# Side-chain swaps in a minibinder against FliT

The target was the flagellar protein FliT from *Clostridium chauvoei*.

Target sequence: MVEELLKEYKEITEKAIKEIENEADVDIYLDKREEILKKIFSLGIDRQEIKEIYKKLSIDVIDSNFKNSIIEEQNKVKEEIKKLHKSKNANRVYGSNIRTQSFFNRKI

Starting binder: MSEEEIRKEAKKVVEERTKKGSIDEESAKEILKEITELFREFKADGDPSPEELRLFRKLAEIYIFLRLYEISERFLKEQ

Co-folded model of the target and the binder:
């Protein structure tokens, strides 16, 4: 029972890694991860048993990969913003949209 | 002005997660602060484009993902 839940946790985490660029999907998988963990710890099972199955399934490796995937995606988005700013500086003549927006920014 | 728009969009994302109980308000404040500082760091000279707003919103969601991961990892790694 705990082993089946931990296998499901592993599978959901692997899906999250695979779909890291699709934030809506990852959000769903993270909700499922938390739900599975709540189920496991609600069973009142010995922590040592949970720890042994966690290691048996190599879940520590998968969780580390997931963390790295999140950090890598974070850095990619930061770089996209940086590239967009370089492109925006080259295209400053398109500032007409910004001027219109600034007229009504104050909510009168 | 532009900073206010970014803060507003990031706040929408963060409030959805706080409402679900996935993150606490302290984490929400940290995420908003980080997004605001990143906007300032990139030296935006005007109002953000729609693409900039989308990317900053995505970044706020990724910060939430990292926080959710840390919560889960702590439960599993406790001795």
């Amino acid at each position: 029972m705990v082993e089946e839940l931990l296998k499901e946790y592993k599978e959901i985490t692997e899906k999250a890694i695979k779909e890291i660029e699709n934030e809506a999907d990852v959000d769903i998988y993270l909700d499922k991860r938390e739900e599975i963990l709540k189920k496991i710890f609600s069973l009142g099972i010995d922590r040592q048993e949970i720890k042994e199955i966690y290691k048996k399934l190599s879940i520590d490796v998968i969780d580390s990969n997931f963390k790295n995937s999140i950090i890598e995606e974070q850095n990619k988005v930061k770089e996209e913003i940086k590239k967009l700013h370089k492109s925006k500086n080259a295209n400053r003549v398109y500032g007409s949209n910004i001027r219109t927006q600034s007229f009504f920014n104050r909510k009168i | 002005m532009s900073e206010e728009e970014i803060r507003k969009e990031a706040k929408k994302v963060v409030e959805e997660r706080t409402k679900k109980g996935s993150i606490d308000e302290e984490s929400a404040k940290e995420i908003l602060k980080e997004i605001t500082e990143l906007f300032r760091e990139f030296k935006a000279d005007g109002d953000p484009s729609p693409e900039e707003l989308r990317l900053f919103r995505k970044l706020a969601e990724i910060y939430i993902f990292l926080r959710l991961y840390e919560i889960s990892e702590r439960f599993l790694k406790e001795q």

All structures and outcomes below were computed, with effects judged from interface scores rather than measured in the laboratory.

## The second helix and its neighbours

The first mutant carried F42L. In the binder's second helix, Phe42 had rested against target Lys78, Ile81, Lys82 and His85, with a backbone hydrogen bond to the histidine. Predicted binding was stronger, and the mutant became the best design so far. Leucine touched only Lys82 and His85, while binder Tyr63 gained a hydrogen bond to target Lys78. The smaller side chain may have let the helices settle together more comfortably.

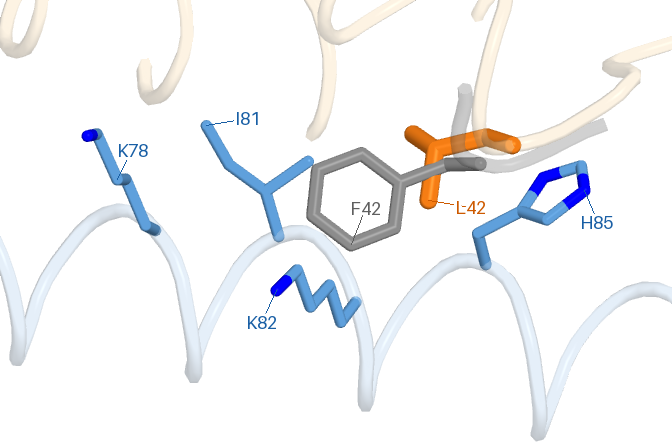
F42L beside target Lys78, Ile81, Lys82 and His85, with the old side chain gray, the new one orange and target residues blue. Dashes in these pictures mark polar contacts in a single prediction; a bond that most other predictions lack is treated as absent in the text.

F56E replaced a phenylalanine in the binder's third helix that lay against target Ile81. Predicted affinity fell sharply. The glutamate only grazed Ile81 and His85, and a carboxylate, which is costly to remove from water, was probably a poor cover for the isoleucine.

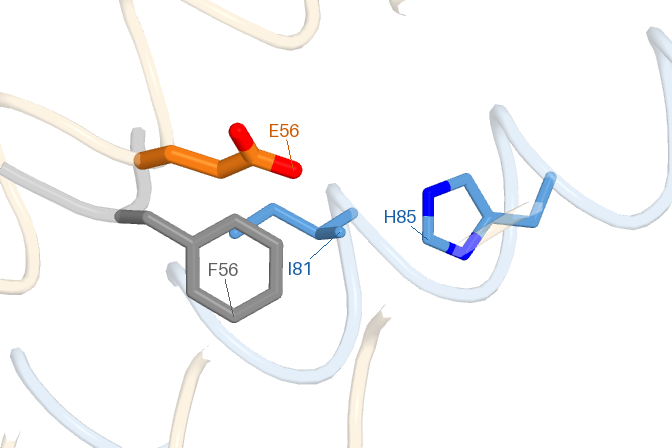
F56E with target Ile81 and His85.

E34R reversed the charge of a second-helix residue that had no stable contact with the target. The score was essentially unchanged, and the swap was not kept. Arginine also stayed clear of the target, which likely explained the indifference.

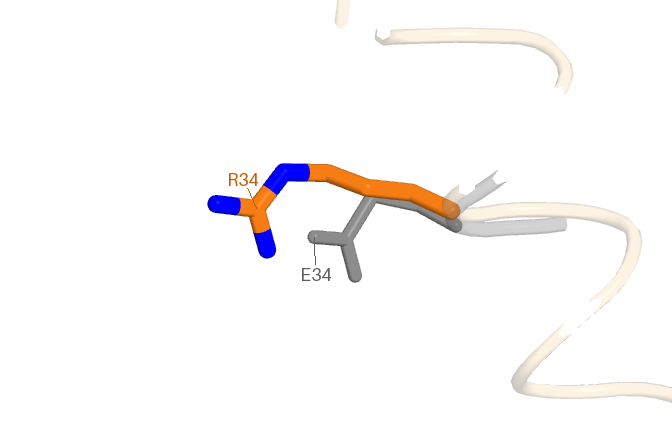
E34R, with no target residue near enough to draw.

In the binder loop after that helix, K43I replaced a lysine that likewise lacked a lasting partner. This brought a predicted loss. Isoleucine merely brushed target Ile81 and His85, while binder Leu42 left His85 and binder Lys58 lost its salt bridge to target Glu23. The swap seemed to disturb the fit without adding useful packing.

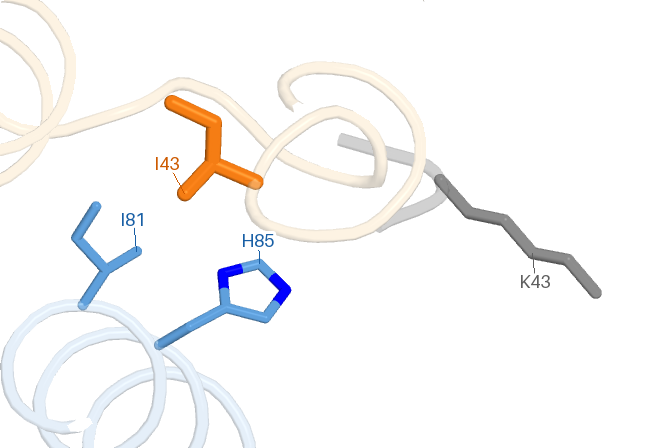
K43I near target Ile81 and His85, with the old binder laid onto the new pose.

## Around the target's acidic loop

F65L altered the third helix where Phe65 met target Glu23, Val26, Asp27, Leu30 and Ile70. The mutant was inferior by the score. Leucine retained the hydrophobic partners but no longer reached Glu23 or Asp27, suggesting that it was too small to span the site.

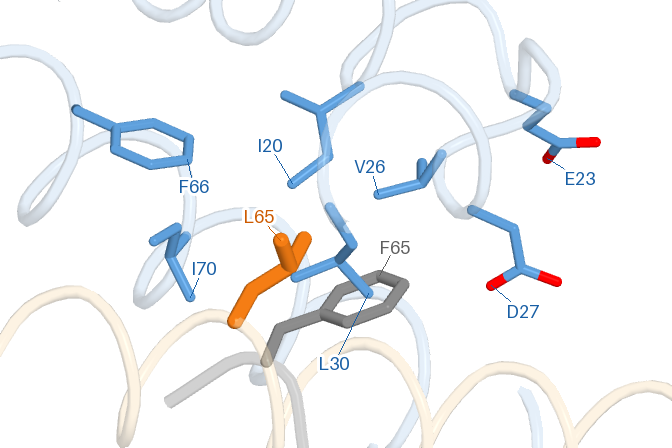
F65L among target Glu23, Val26, Asp27, Leu30 and Ile70.

The next mutant combined R17K+A44G+K77E. In the binder's first helix, Arg17 had formed salt bridges with target Asp27 and Asp31; the loop residue Ala44 had skimmed target His85, and third-helix Lys77 had leaned on target Tyr54. Predicted affinity rose, making this the best design so far. The pose shifted: Lys17 paired with target Asp25 and Asp27, and binder Lys20 also reached Asp25. Gly44 remained marginal and Glu77 had no settled contact. Better charge pairing was a plausible cause, but no single swap could be credited from this mutant.

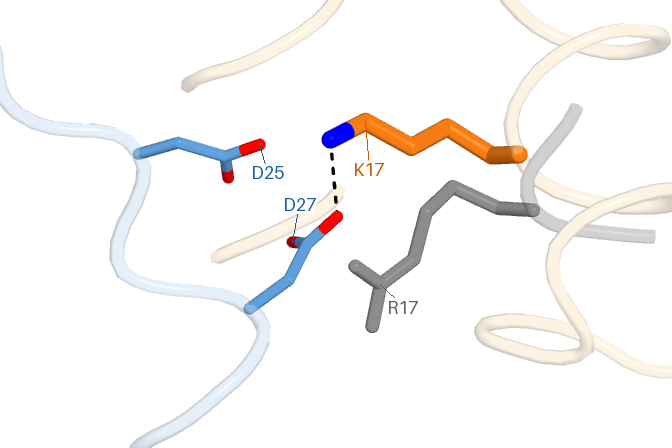
R17K with target Asp25 and Asp27, the old binder laid onto the new pose.

K43L+D45R+S49P changed binder loop residues that had lightly touched target His85, Lys88 and Leu84, respectively. The predicted loss was large. The complex could not be modelled reliably, so no new contacts could be read. Arginine might have been repelled by Lys88, or proline might have constrained the loop, but these remained guesses.

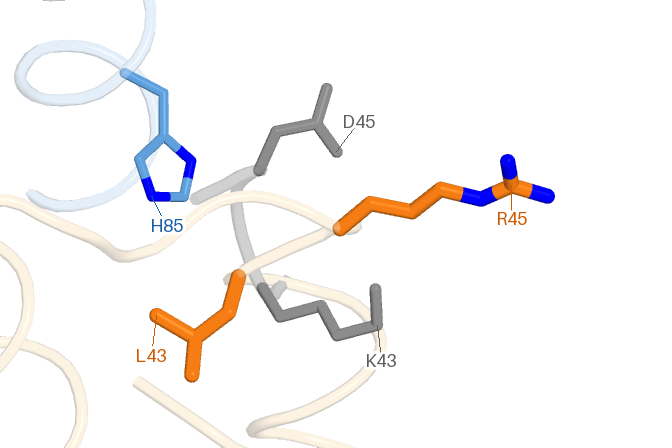
D45R and K43L near target His85, with the mutant laid onto the earlier design's pose.

F65Y added a hydroxyl to the binder ring that now lay against target Ile20, Asp25, Val26, Leu30 and Ile70. A predicted gain followed, and this mutant took over as the best design so far. Tyrosine kept Val26, Leu30 and Ile70 while hydrogen bonding to Asp25 and the backbone of Val26. It appeared to suit a hydrophobic patch with a polar rim.

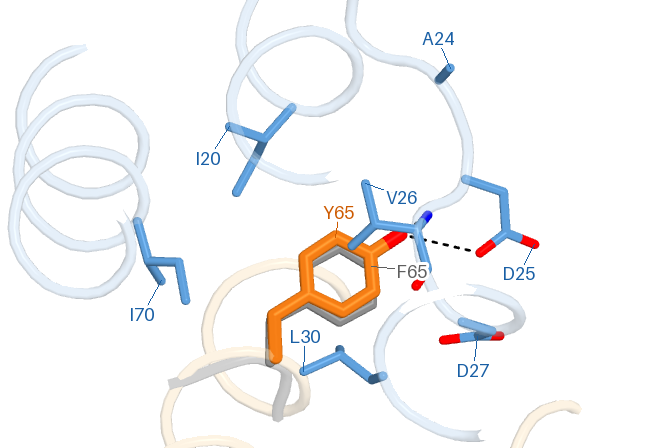
F65Y with target Asp25, Val26, Leu30 and Ile70.

## Along the helical face

L42V shortened binder Leu42, which by then touched target Ile81 and made a backbone hydrogen bond to His85. Predicted binding was much weaker. Valine held on to His85 but lost Ile81, and binder Gly44 lost its own backbone bond to the histidine. With phenylalanine also inferior here, the position seemed to favor intermediate size, although valine's lower helix propensity may have contributed.

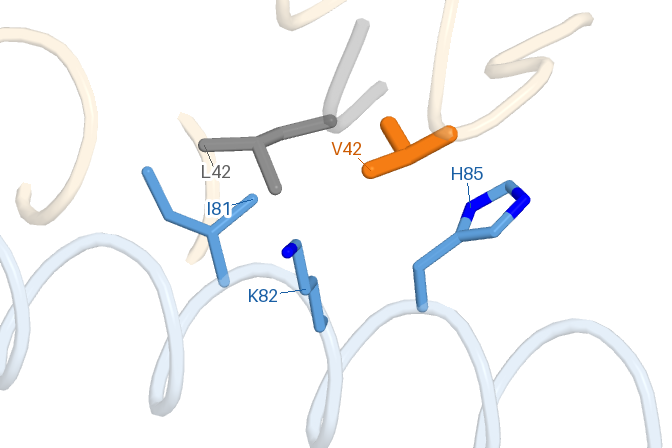
L42V beside target Ile81, Lys82 and His85, with the old binder laid onto the new pose.

Y65R put a positive charge in place of the tyrosine that bonded to target Asp25 and Val26 and covered Leu30 and Ile70. By the score, the mutant was far inferior. Arginine preserved the hydrophobic contacts and formed a salt bridge with target Glu73, but both hydrogen bonds vanished. A flexible, charged chain evidently made a poor substitute for the ring and its hydroxyl.

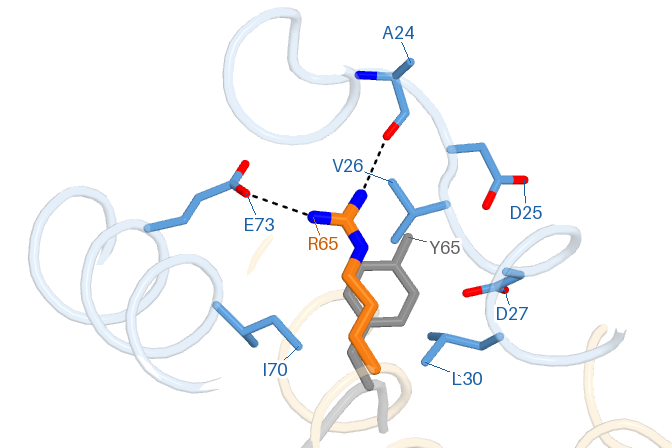
Y65R with target Asp25, Val26, Leu30, Ile70 and Glu73.

In K43N+D45M+F75Y, the binder gave up Lys43, at the fringe of target His85; Asp45, whose backbone bonded to target Lys88; and Phe75, which covered target Leu37 and Phe41. Predicted affinity fell. Asn43 found no partner, Met45 touched target His85 and Ser96, and Tyr75 kept Phe41 but traded Leu37 for a backbone bond to target Arg47. Binder Leu42 and Gly44 lost their backbone bonds to His85. A displaced loop may have been responsible, though the swaps could not be separated.

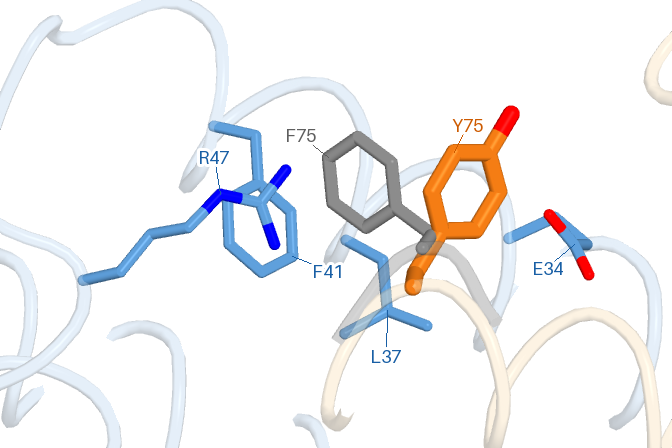
F75Y near target Glu34, Leu37, Phe41 and Arg47.

E3I+Y65R+L76E involved binder Glu3, which was away from the target; Tyr65, bonded to target Asp25 and Val26; and Leu76, seated on target Leu37 and Phe41. There was a large predicted loss. Ile3 stayed out of contact, Arg65 again exchanged the hydrogen bonds for a salt bridge to target Glu73, and Glu76 left the hydrophobic patch. Y65R alone had been very damaging, so any further cost of L76E was uncertain.

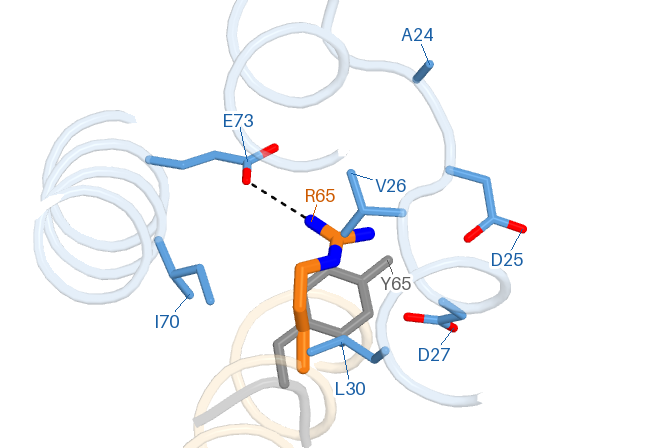
Y65R, within the combined mutant, among target Asp25, Val26, Leu30, Ile70 and Glu73.

L55F+K58Y+Q79I changed the third helix and the binder's tail. Leu55 had touched target Val77, Glu80 and Ile81; Lys58 had made salt bridges with target Glu23 and Glu73; and Gln79 had contacted target Phe41 and the nearby Arg47. Predicted affinity dropped steeply. Phe55 traded Val77 for target Leu84, Tyr58 kept a hydrogen bond to Glu73, and Ile79 spread over target Phe41, Ile50, Lys51 and Tyr54. The added packing perhaps failed to repay the lost salt bridges, but no swap was tested alone.

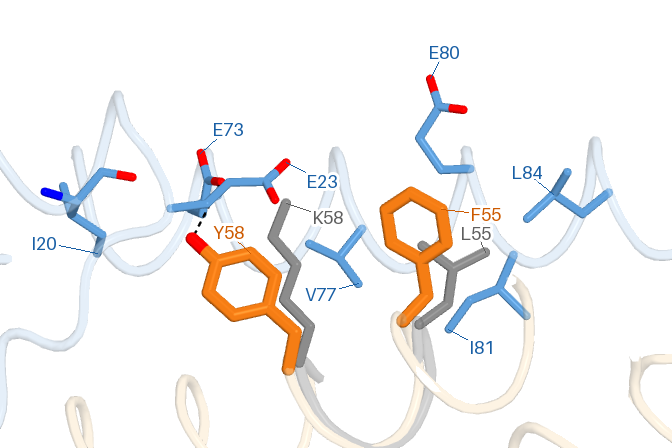
L55F and K58Y with target Glu23, Glu73, Val77, Glu80, Ile81 and Leu84.

L66F enlarged a third-helix leucine lying against target Lys67 and Ile70. Predicted binding was weaker. The ring additionally reached target Ile71, but the salt bridge between binder Glu73 and target Lys67 disappeared, possibly because the extra bulk crowded the lysine.

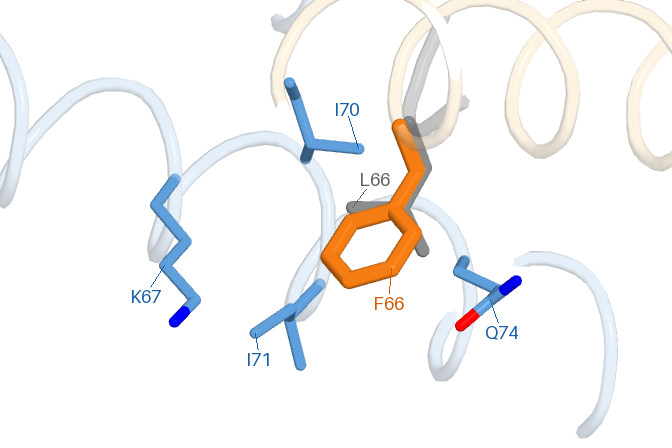
L66F with target Lys67, Ile70, Ile71 and Gln74.

## The first helix and its adjoining loop

S22I replaced a binder loop serine that had been in glancing contact with target Asp27 and Asp31. Predicted affinity held about level, and the swap was set aside. Isoleucine rested on Asp27, while binder Lys20 lost its salt bridge to that residue; the effects may have cancelled.

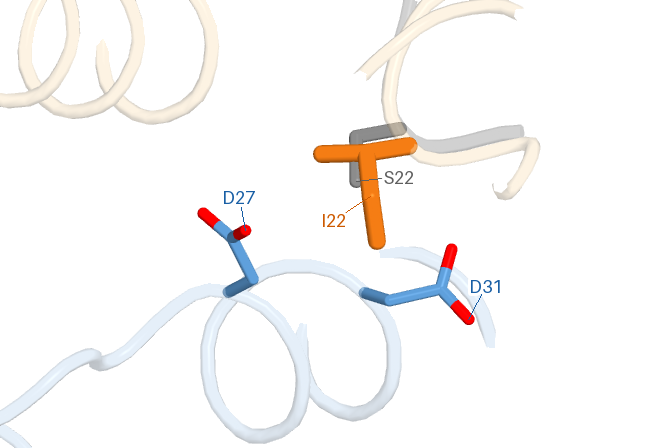
S22I beside target Asp27 and Asp31.

K17R restored the original arginine in place of the binder lysine that lay against target Asp27 in a salt bridge. The mutant was inferior by the score. Arginine paired with both Asp25 and Asp27, while binder Ser72 lost a distant hydrogen bond to target Glu34. The local contacts did not explain the result, although it suggested that the lysine had contributed to the earlier gain from R17K+A44G+K77E.

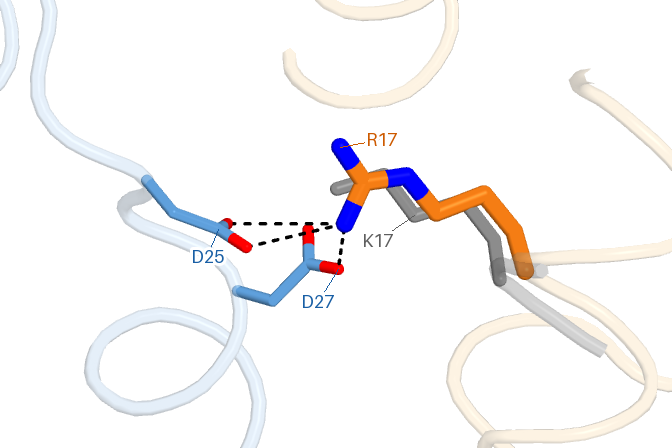
K17R with target Asp25 and Asp27.

K17F exchanged the same lysine, paired with target Asp27, for an aromatic residue. The result was a predicted loss. Phenylalanine still touched Asp27 but could not form a salt bridge. Charge probably mattered here, though the arginine mutant indicated that it was not sufficient.

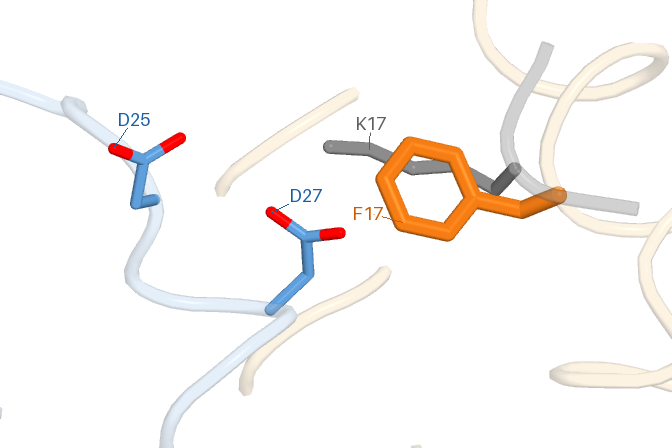
K17F with target Asp25 and Asp27.

## What the target asks of a binder

The best design overall carried R17K+F42L+A44G+F65Y+K77E. Its predicted binding was far stronger than that of the starting design, and its interface was modelled with confidence.

Final binder: MSEEEIRKEAKKVVEEKTKKGSIDEESAKEILKEITELFRELKGDGDPSPEELRLFRKLAEIYIYLRLYEISERFLEEQ

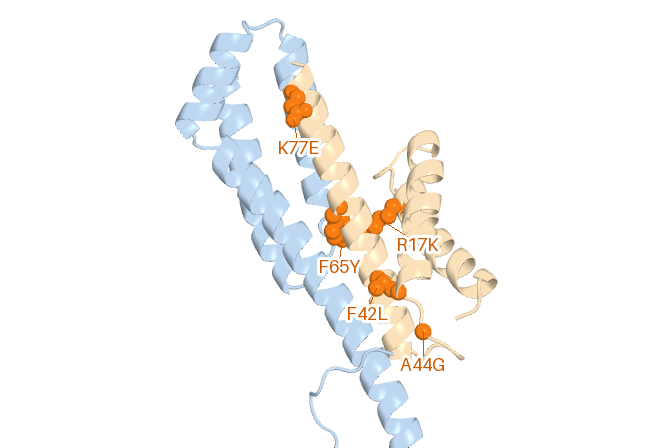
The final complex, with the target pale blue, the binder pale orange and the side chains that differ from the start shown as orange spheres.

The predictions favored a hydrophobic third helix with well-placed polar partners around it. Binder position 65 did best with tyrosine, covering target Val26, Leu30 and Ile70 while bonding to the acidic loop. Target Ile81 was best served by leucine at binder position 42 and phenylalanine at 56, and leucine was preferred to phenylalanine at 66. Binder Leu55, Leu59 and Ile62 covered target Val77, and binder Phe75 and Leu76 covered target Leu37 and Phe41, although none of these was tested alone.

Among the polar contacts, lysine was favored at binder position 17, facing target Asp27. The best model also paired binder Lys20 with target Asp25 and Asp27, and binder Lys58 with target Glu23 and Glu73, while binder positions 42, 44 and 45 made backbone bonds to target His85 and Lys88.

The predictions argued against placing charge on the hydrophobic patches, shrinking binder position 42 to valine or 65 to leucine, and adding bulk merely to gain contacts. They also called for caution in the binder loop around positions 43 to 45, where every mutant that replaced Lys43 lost predicted affinity.